An arginine projects from a helix of the target, a GIY-YIG nuclease family protein from a Deltaproteobacteria bacterium, with a valine, a glutamine and a histidine nearby. The binder facing this site is a nanobody. All structures and effects here are computed, so each verdict comes from a prediction rather than an assay.

The target sequence: MAEGRKRGIYLLLLHLRGPRSIEVGRLGRREFRAGWYLYVGSGMGGVLGRIRRHLRKGKRLRWHIDYLTEVAEVKEVFVKEAEKGEECAVARSLEGELQVIEGFGSSDCRCRGHLFYHPYGEHLRQVSIRALGGGESLKPEEVV

The starting nanobody: EVQLVESGGGLVQAGGSLRLSCVASGITFSDDLNAWYRQPPGNERDWVATIPGTTIKYADSVKGRFTVSRDNAKNTLYLQMNSLEPEDTATYYCWDLDYRIWGQGTLVTVSS

Backbone model:
């Protein structure tokens, strides 16, 4: 991925080791089962910079995803250069295939949610690759 | 046309067994990822099992009772369900990753 301000979408594959009850900002208290989560996001001001922010520890909690990354480990990132609107397109395509965390990350759109759950990580990983339809797969330590 | 057709559902007493089939047309089941899901009445669709090329994974609620297999000669996935419980009552669906499609489902009812 070239350095700079390339616009894109990304999928974060996260692992939550144990069940958690989390107050997710204005979304309210939500129960999270142990297992695997897929977050769909975009970075129109620079996709790599947005991903790096999600990987930082100890940041201020601004977005719904920030509350989850405090307790879950990002295991893999899928990234693709893309235009605005493709984030919601990917999220909508996943609504029929994965359990949706209702309202999560979708306050500014009509999607049911931008966070999805599956108990089996490799299943979710393969769905992520197919749903993105190209781009790169990166481990967190590879994002520079 | 790509289709998945489930069959083998029906009414069975608790403790009994059923074998479900999912026949694919327009695609060939291979080492690609396939899955079984079920939807209990009035509830969301739940994952049951995934068959990848190396290791089959099961939901905790069905481990030891359900077995997934594939017969490439018949282009068919199977779900063997043993020691059935009333909580297993659901419509069962197969799903294919490559085409991201669902079958129409087959109803399993487990009576006490």
């Amino acid at each position: 991925m070239a350095e700079g301000r390339k616009r894109g979408i990304y999928l974060l594959l996260l692992h939550l080791r144990g069940p958690r009850s989390i107050e997710v900002g204005r979304l309210g208290r939500r129960e999270f089962r142990a297992g695997w989560y897929l977050y769909v996001g975009s970075g129109m001001g620079g996709v790599l910079g947005r991903i790096r922010r999600h990987l930082r520890k100890g940041k201020r909690l601004r977005w719904h995803i920030d509350y989850l990354t405090e307790v879950a480990e990002v295991k893999e990132v899928f990234v693709k250069e893309a235009e605005k609107g493709e984030e919601c397109a990917v999220a909508r395509s996943l609504e029929g295939e994965l359990q949706v965390i209702e309202g999560f990350g979708s306050s500014d759109c009509r999607c049911r949610g931008h966070l999805f759950y599956h108990p089996y990580g490799e299943h979710l990983r393969q769905v992520s690759i197919r749903a993105l339809g190209g781009g790169e797969s990166l481990k967190p330590e590879e994002v520079v | 046309e790509v289709q998945l057709v489930e069959s083998g559902g029906g009414l069975v007493q608790a403790g009994g067994s059923l074998r479900l089939s999912c026949v694919a047309s327009g695609i060939t089941f291979s080492d690609d990822l396939n899955a079984w899901y079920r939807q209990p009445p009035g509830n969301e669709r739940d994952w049951v099992a995934t068959i990848p090329g190396t290791t089959i994974k099961y939901a905790d609620s069905v481990k030891g009772r359900f077995t997934v297999s594939r017969d490439n000669a018949k282009n068919t996935l199977y779900l063997q369900m043993n020691s059935l419980e009333p909580e297993d009552t659901a419509t069962y669906y197969c799903w294919d990753l490559d085409y991201r499609i669902w079958g129409q489902g087959t109803l399993v009812t487990v009576s006490s």

Residues are numbered sequentially along each chain, not by an antibody scheme. Each mutation is made in, and compared with, the parent sequence, meaning the best design so far.

## Round 1: alanine in place of Arg100

The binder's Arg100, in CDR3, forms a salt bridge with target Glu97, hydrogen-bonds to Ser93 and lies against Arg130 and Ala131. The predicted affinity conferred by alanine trails that of the parent sequence by a wide margin. No reliable pose emerges, probably because a methyl group supplies neither arginine's reach nor its charge.

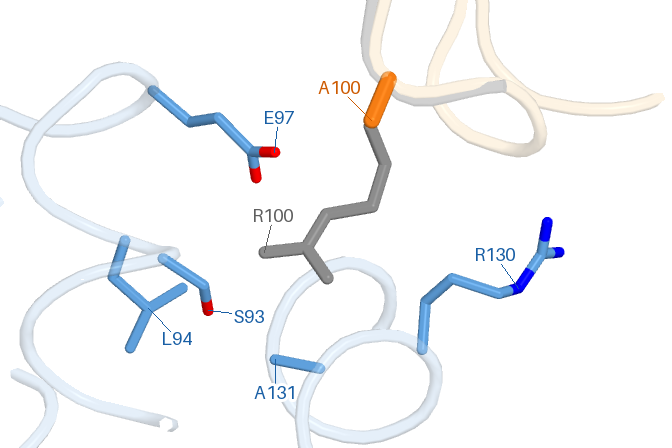
Alanine (orange) in place of Arg100 (gray), laid onto the parent's pose near target Ser93, Glu97 and Arg130 (blue). Dashes in these pictures mark polar contacts in a single prediction; only those that persist from model to model count as bonds in the text.

## Round 2: leucine in place of Lys57

Lys57, in the binder's CDR2, rests against target Tyr120. Judged against the parent sequence, the leucine variant's predicted hold is looser. Its placement is uncertain, but a shorter side chain with no polar tip may suit this spot less well.

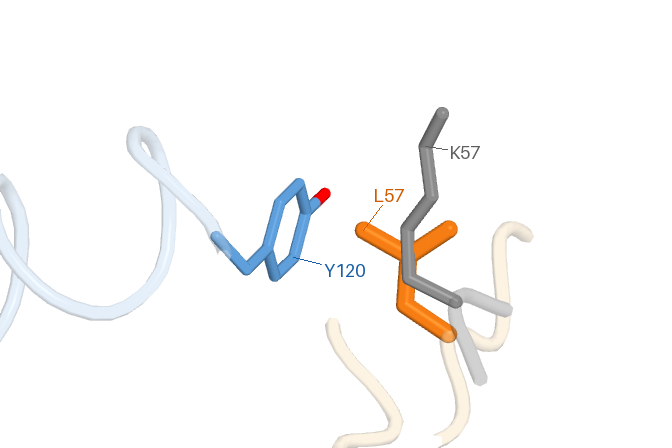
Leucine in place of Lys57, beside target Tyr120.

## Round 3: tyrosine in place of Arg100

This mutation puts an aromatic ring where the binder's arginine reaches target Ser93 and Glu97. The variant is predicted to bind much worse, and the model cannot place it confidently. Bulk apparently does not substitute for a flexible, positively charged side chain.

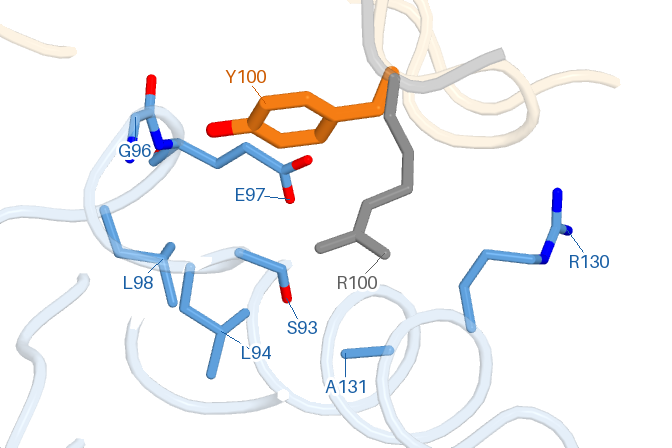
Tyrosine in place of Arg100, overlaid on the parent's pose near target Ser93, Glu97 and Arg130.

## Round 4: aspartate in place of Leu97

The binder's Leu97, in CDR3, nestles against target Gln126, Val127 and Arg130. With aspartate, the design is expected to rank far below the parent sequence as a binder. There is no dependable pose. Although Arg130 offers an opposite charge, stripping water from a carboxylate beside Val127 is probably costly.

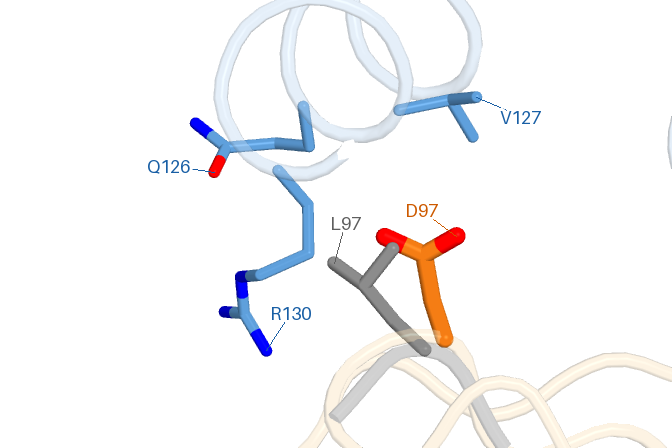
Aspartate in place of Leu97, overlaid on the parent's pose near target Gln126, Val127 and Arg130.

## Round 5: threonine in place of Leu33

Leu33, in the binder's CDR1, touches target His123 and Gln126. The computed affinity with threonine falls far short of the parent's. The binding geometry is unresolved, but a shorter, more polar side chain plausibly leaves His123 poorly covered.

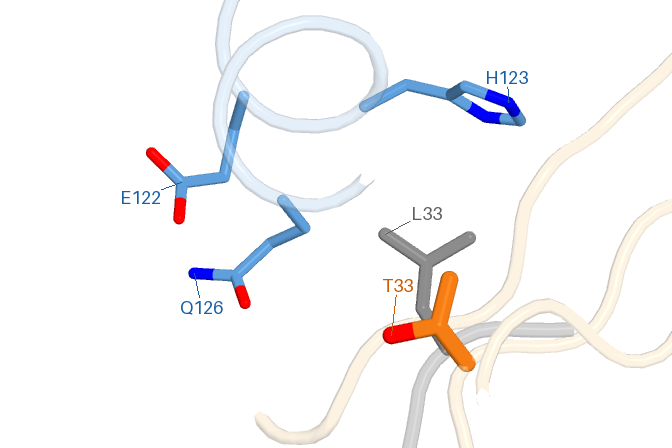
Threonine in place of Leu33, overlaid on the parent's pose near target His123 and Gln126.

## Round 6: glutamine in place of Leu97

Here a neutral amide replaces the binder leucine that meets target Gln126, Val127 and Arg130. Against the parent sequence, this variant's modelled hold is much looser. Again no pose is trustworthy, which suggests that aspartate's charge is not the whole problem.

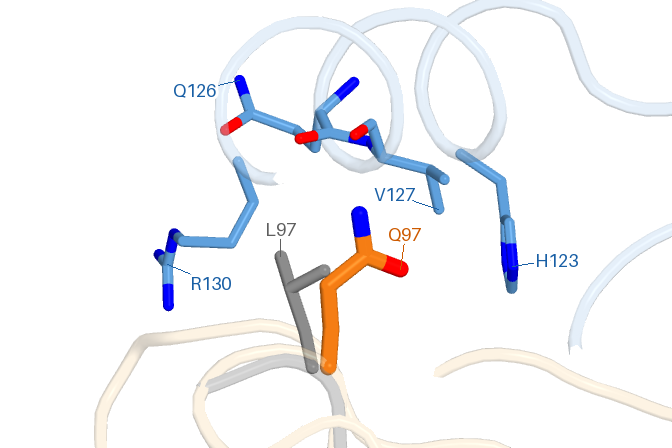
Glutamine in place of Leu97, overlaid on the parent's pose near target Gln126, Val127 and Arg130.

## Round 7: asparagine in place of Leu97

Asparagine branches at the same carbon as the binder's leucine, which sits on target Val127 and its neighbours. The variant is predicted to bind far worse. It has no settled pose, and the likely lesson is that a similar outline is insufficient without a nonpolar surface.

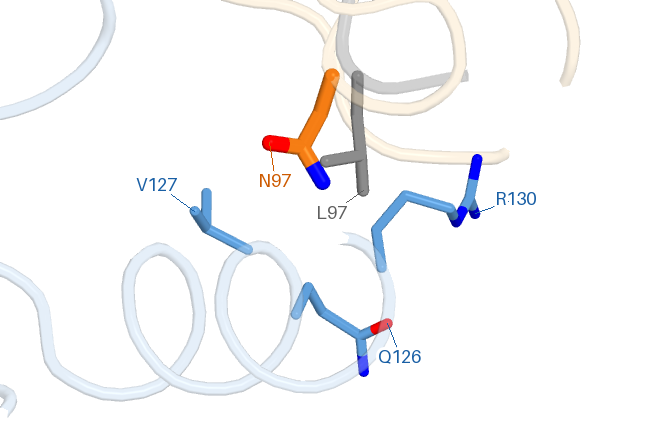
Asparagine in place of Leu97, overlaid on the parent's pose near target Gln126, Val127 and Arg130.

## Round 8: asparagine in place of Asp98

The binder's Asp98, in CDR3, makes a salt bridge with target Arg130. With asparagine, the design is expected to rank far above the parent sequence as a binder, and the mutation is carried forward.

Asn98 only grazes Arg130. Binder Tyr37 gains a hydrogen bond to the backbone of target Glu97, while Arg100 stops packing against that glutamate and Trp102 loses its hydrogen bond to the backbone of target Gly96. These shifts do not readily explain so large a gain. Perhaps removing a negative charge lets the loop settle better, since an exposed salt bridge often contributes little.

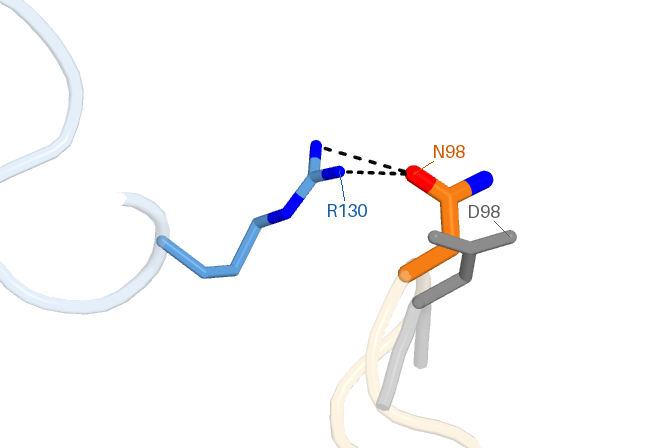
Asparagine in place of Asp98, beside target Arg130.

## Round 9: tyrosine in place of Lys57

The binder's Lys57 still lies against target Tyr120. The predicted affinity conferred by tyrosine exceeds that of the parent sequence, so Tyr57 joins Asn98 in the new parent.

The ring contacts target Tyr120 and Glu122, and the backbone of binder Tyr58 gains a hydrogen bond to Tyr120. Meanwhile, binder Tyr37 loses its hydrogen bond to target His123, and Thr50 stops touching Tyr120. Tyrosine may succeed by combining the reach and polar tip that leucine lacks with a broad face for packing.

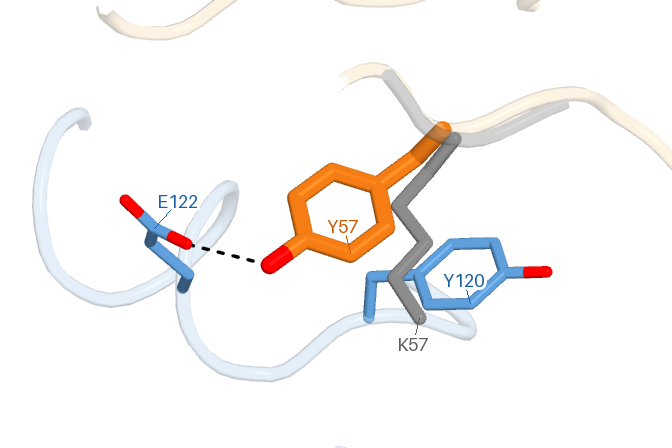
Tyrosine in place of Lys57, beside target Tyr120 and Glu122.

## Round 10: isoleucine in place of Arg100

In this parent, the binder's Arg100 bonds to target Ser93 and Glu97 and touches Ala131. Judged against it, the isoleucine variant's predicted hold is far looser.

Ile100 packs against target Glu97 and Arg130 but offers no salt bridge or side-chain hydrogen bond. Some earlier contacts with target His123 and Tyr120 return, while those gained in round 9 disappear. As with alanine and tyrosine, the missing guanidinium group is the probable cause.

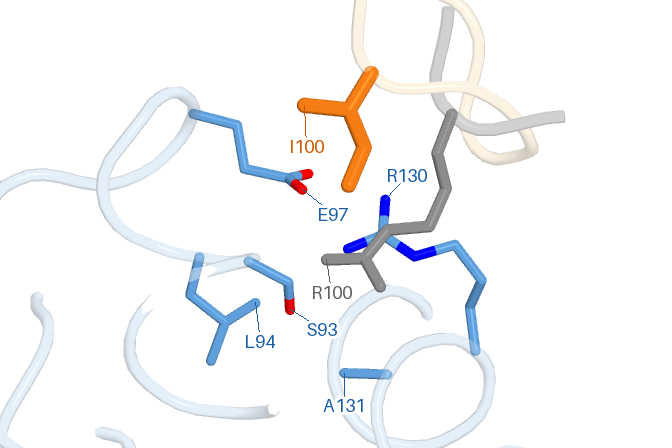
Isoleucine in place of Arg100, near target Ser93, Glu97 and Arg130.

## Round 11: tyrosine in place of Leu97

A large ring now replaces the binder leucine lying on target Gln126, Val127 and Arg130. The variant is predicted to bind much worse than the parent sequence. No convincing pose appears, possibly because the space is too tight for tyrosine.

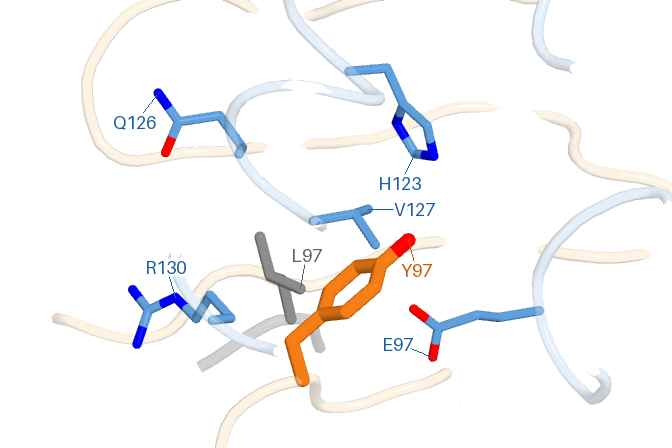
Tyrosine in place of Leu97, near target Gln126, Val127 and Arg130.

## Round 12: serine in place of Tyr99

The binder's Tyr99, in CDR3, makes no consistent contact with the target. With serine, the design is expected to rank alongside the parent sequence, which is retained. Serine makes no lasting contact either, so this side chain probably contributes little to the interface.

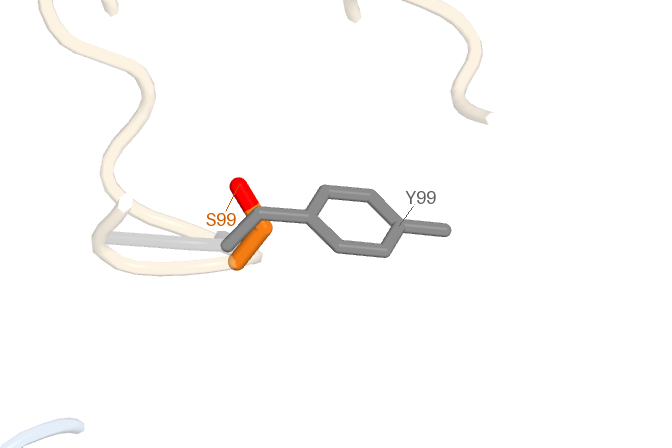
Serine in place of Tyr99, with no target residue close enough to draw.

## Round 13: methionine in place of Leu97

Methionine is nonpolar and close in size to the binder leucine that contacts target Gln126, Val127 and Arg130. Its computed affinity trails the parent's by a long way.

Met97 touches the same residues, although binder Tyr57 loses contact with target Glu122, and Trp102 with target Glu97. The contacts hardly account for such a drop, but leucine's compact, branched shape may matter as much as its hydrophobicity.

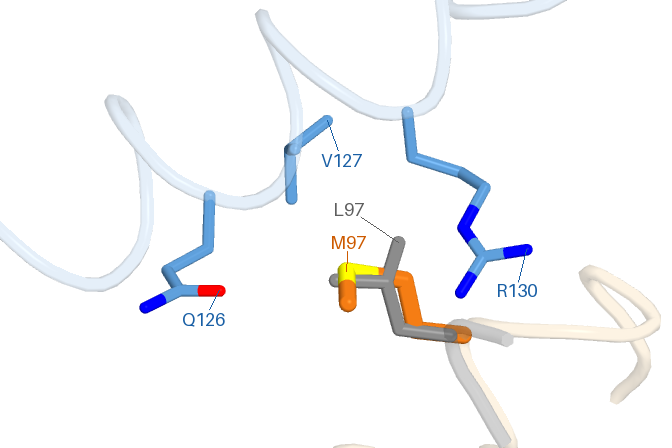
Methionine in place of Leu97, against target Gln126, Val127 and Arg130.

## Round 14: lysine in place of Leu97

This mutation brings a positive charge to the binder position that meets target Gln126, Val127 and Arg130. Relative to the parent sequence, the variant's modelled hold is far looser. Its pose is undetermined. Lysine presumably gives up leucine's fit and may also repel Arg130.

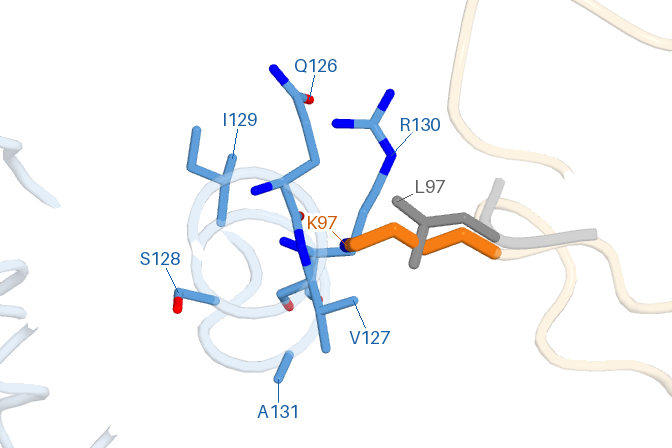
Lysine in place of Leu97, overlaid on the parent's pose near target Gln126, Val127 and Arg130.

## Round 15: leucine in place of Pro52

Pro52, in the binder's CDR2, has no persistent contact with the target. The leucine variant is predicted to bind better, and the mutation is kept. Leu52 reaches target Gln126, while binder Tyr57 loses its contact with target Glu122. The added packing likely helps, though releasing proline's backbone constraint could also contribute.

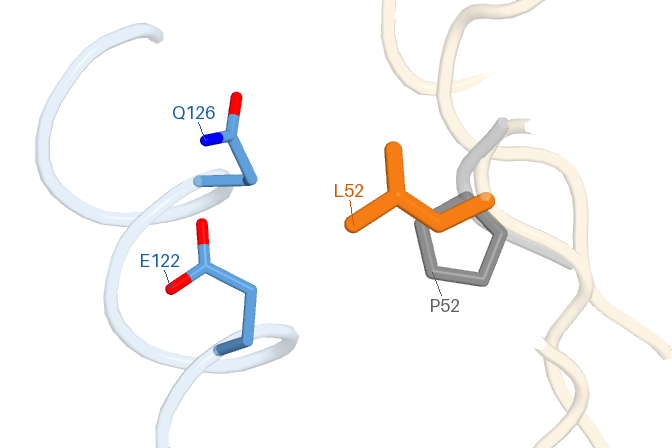
Leucine in place of Pro52, near target Glu122 and Gln126.

## What the target asks of a binder

The best design carries Leu52, Tyr57 and Asn98. It is predicted to bind far better than the starting nanobody, with a confidently modelled interface.

Its sequence: EVQLVESGGGLVQAGGSLRLSCVASGITFSDDLNAWYRQPPGNERDWVATILGTTIYYADSVKGRFTVSRDNAKNTLYLQMNSLEPEDTATYYCWDLNYRIWGQGTLVTVSS

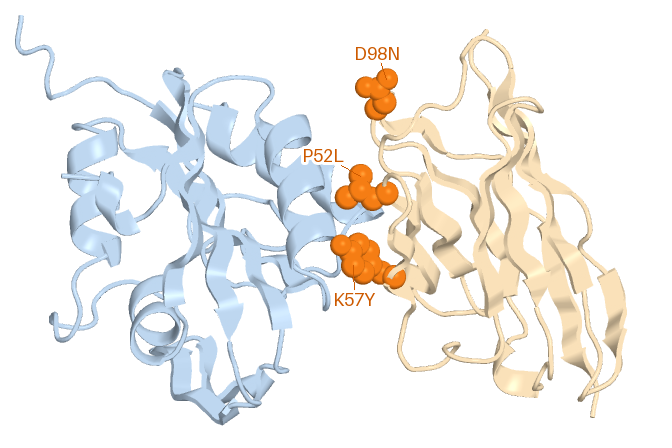
The final complex, with the target pale blue, the binder pale orange and the mutated side chains as orange spheres.

Along the target's helices, the predictions favor arginine at binder position 100, bonding to target Ser93 and Glu97, and leucine at 97, fitted against target Gln126, Val127 and Arg130. Between these, they prefer neutral asparagine to aspartate at 98, and in the final model it hydrogen-bonds to Arg130. Position 99 tolerates serine.

They also favor leucines at binder positions 33 and 52, covering target His123 and Gln126 respectively, and tyrosine at 57 against target Tyr120. Binder Tyr37, Trp47, Thr50, Trp95 and Trp102 add contacts but remain untested.

The changes the predictions discourage are removing the charged reach of Arg100, putting threonine at 33 or leucine at 57, and exchanging Leu97 for anything polar, charged, bulkier or more flexible.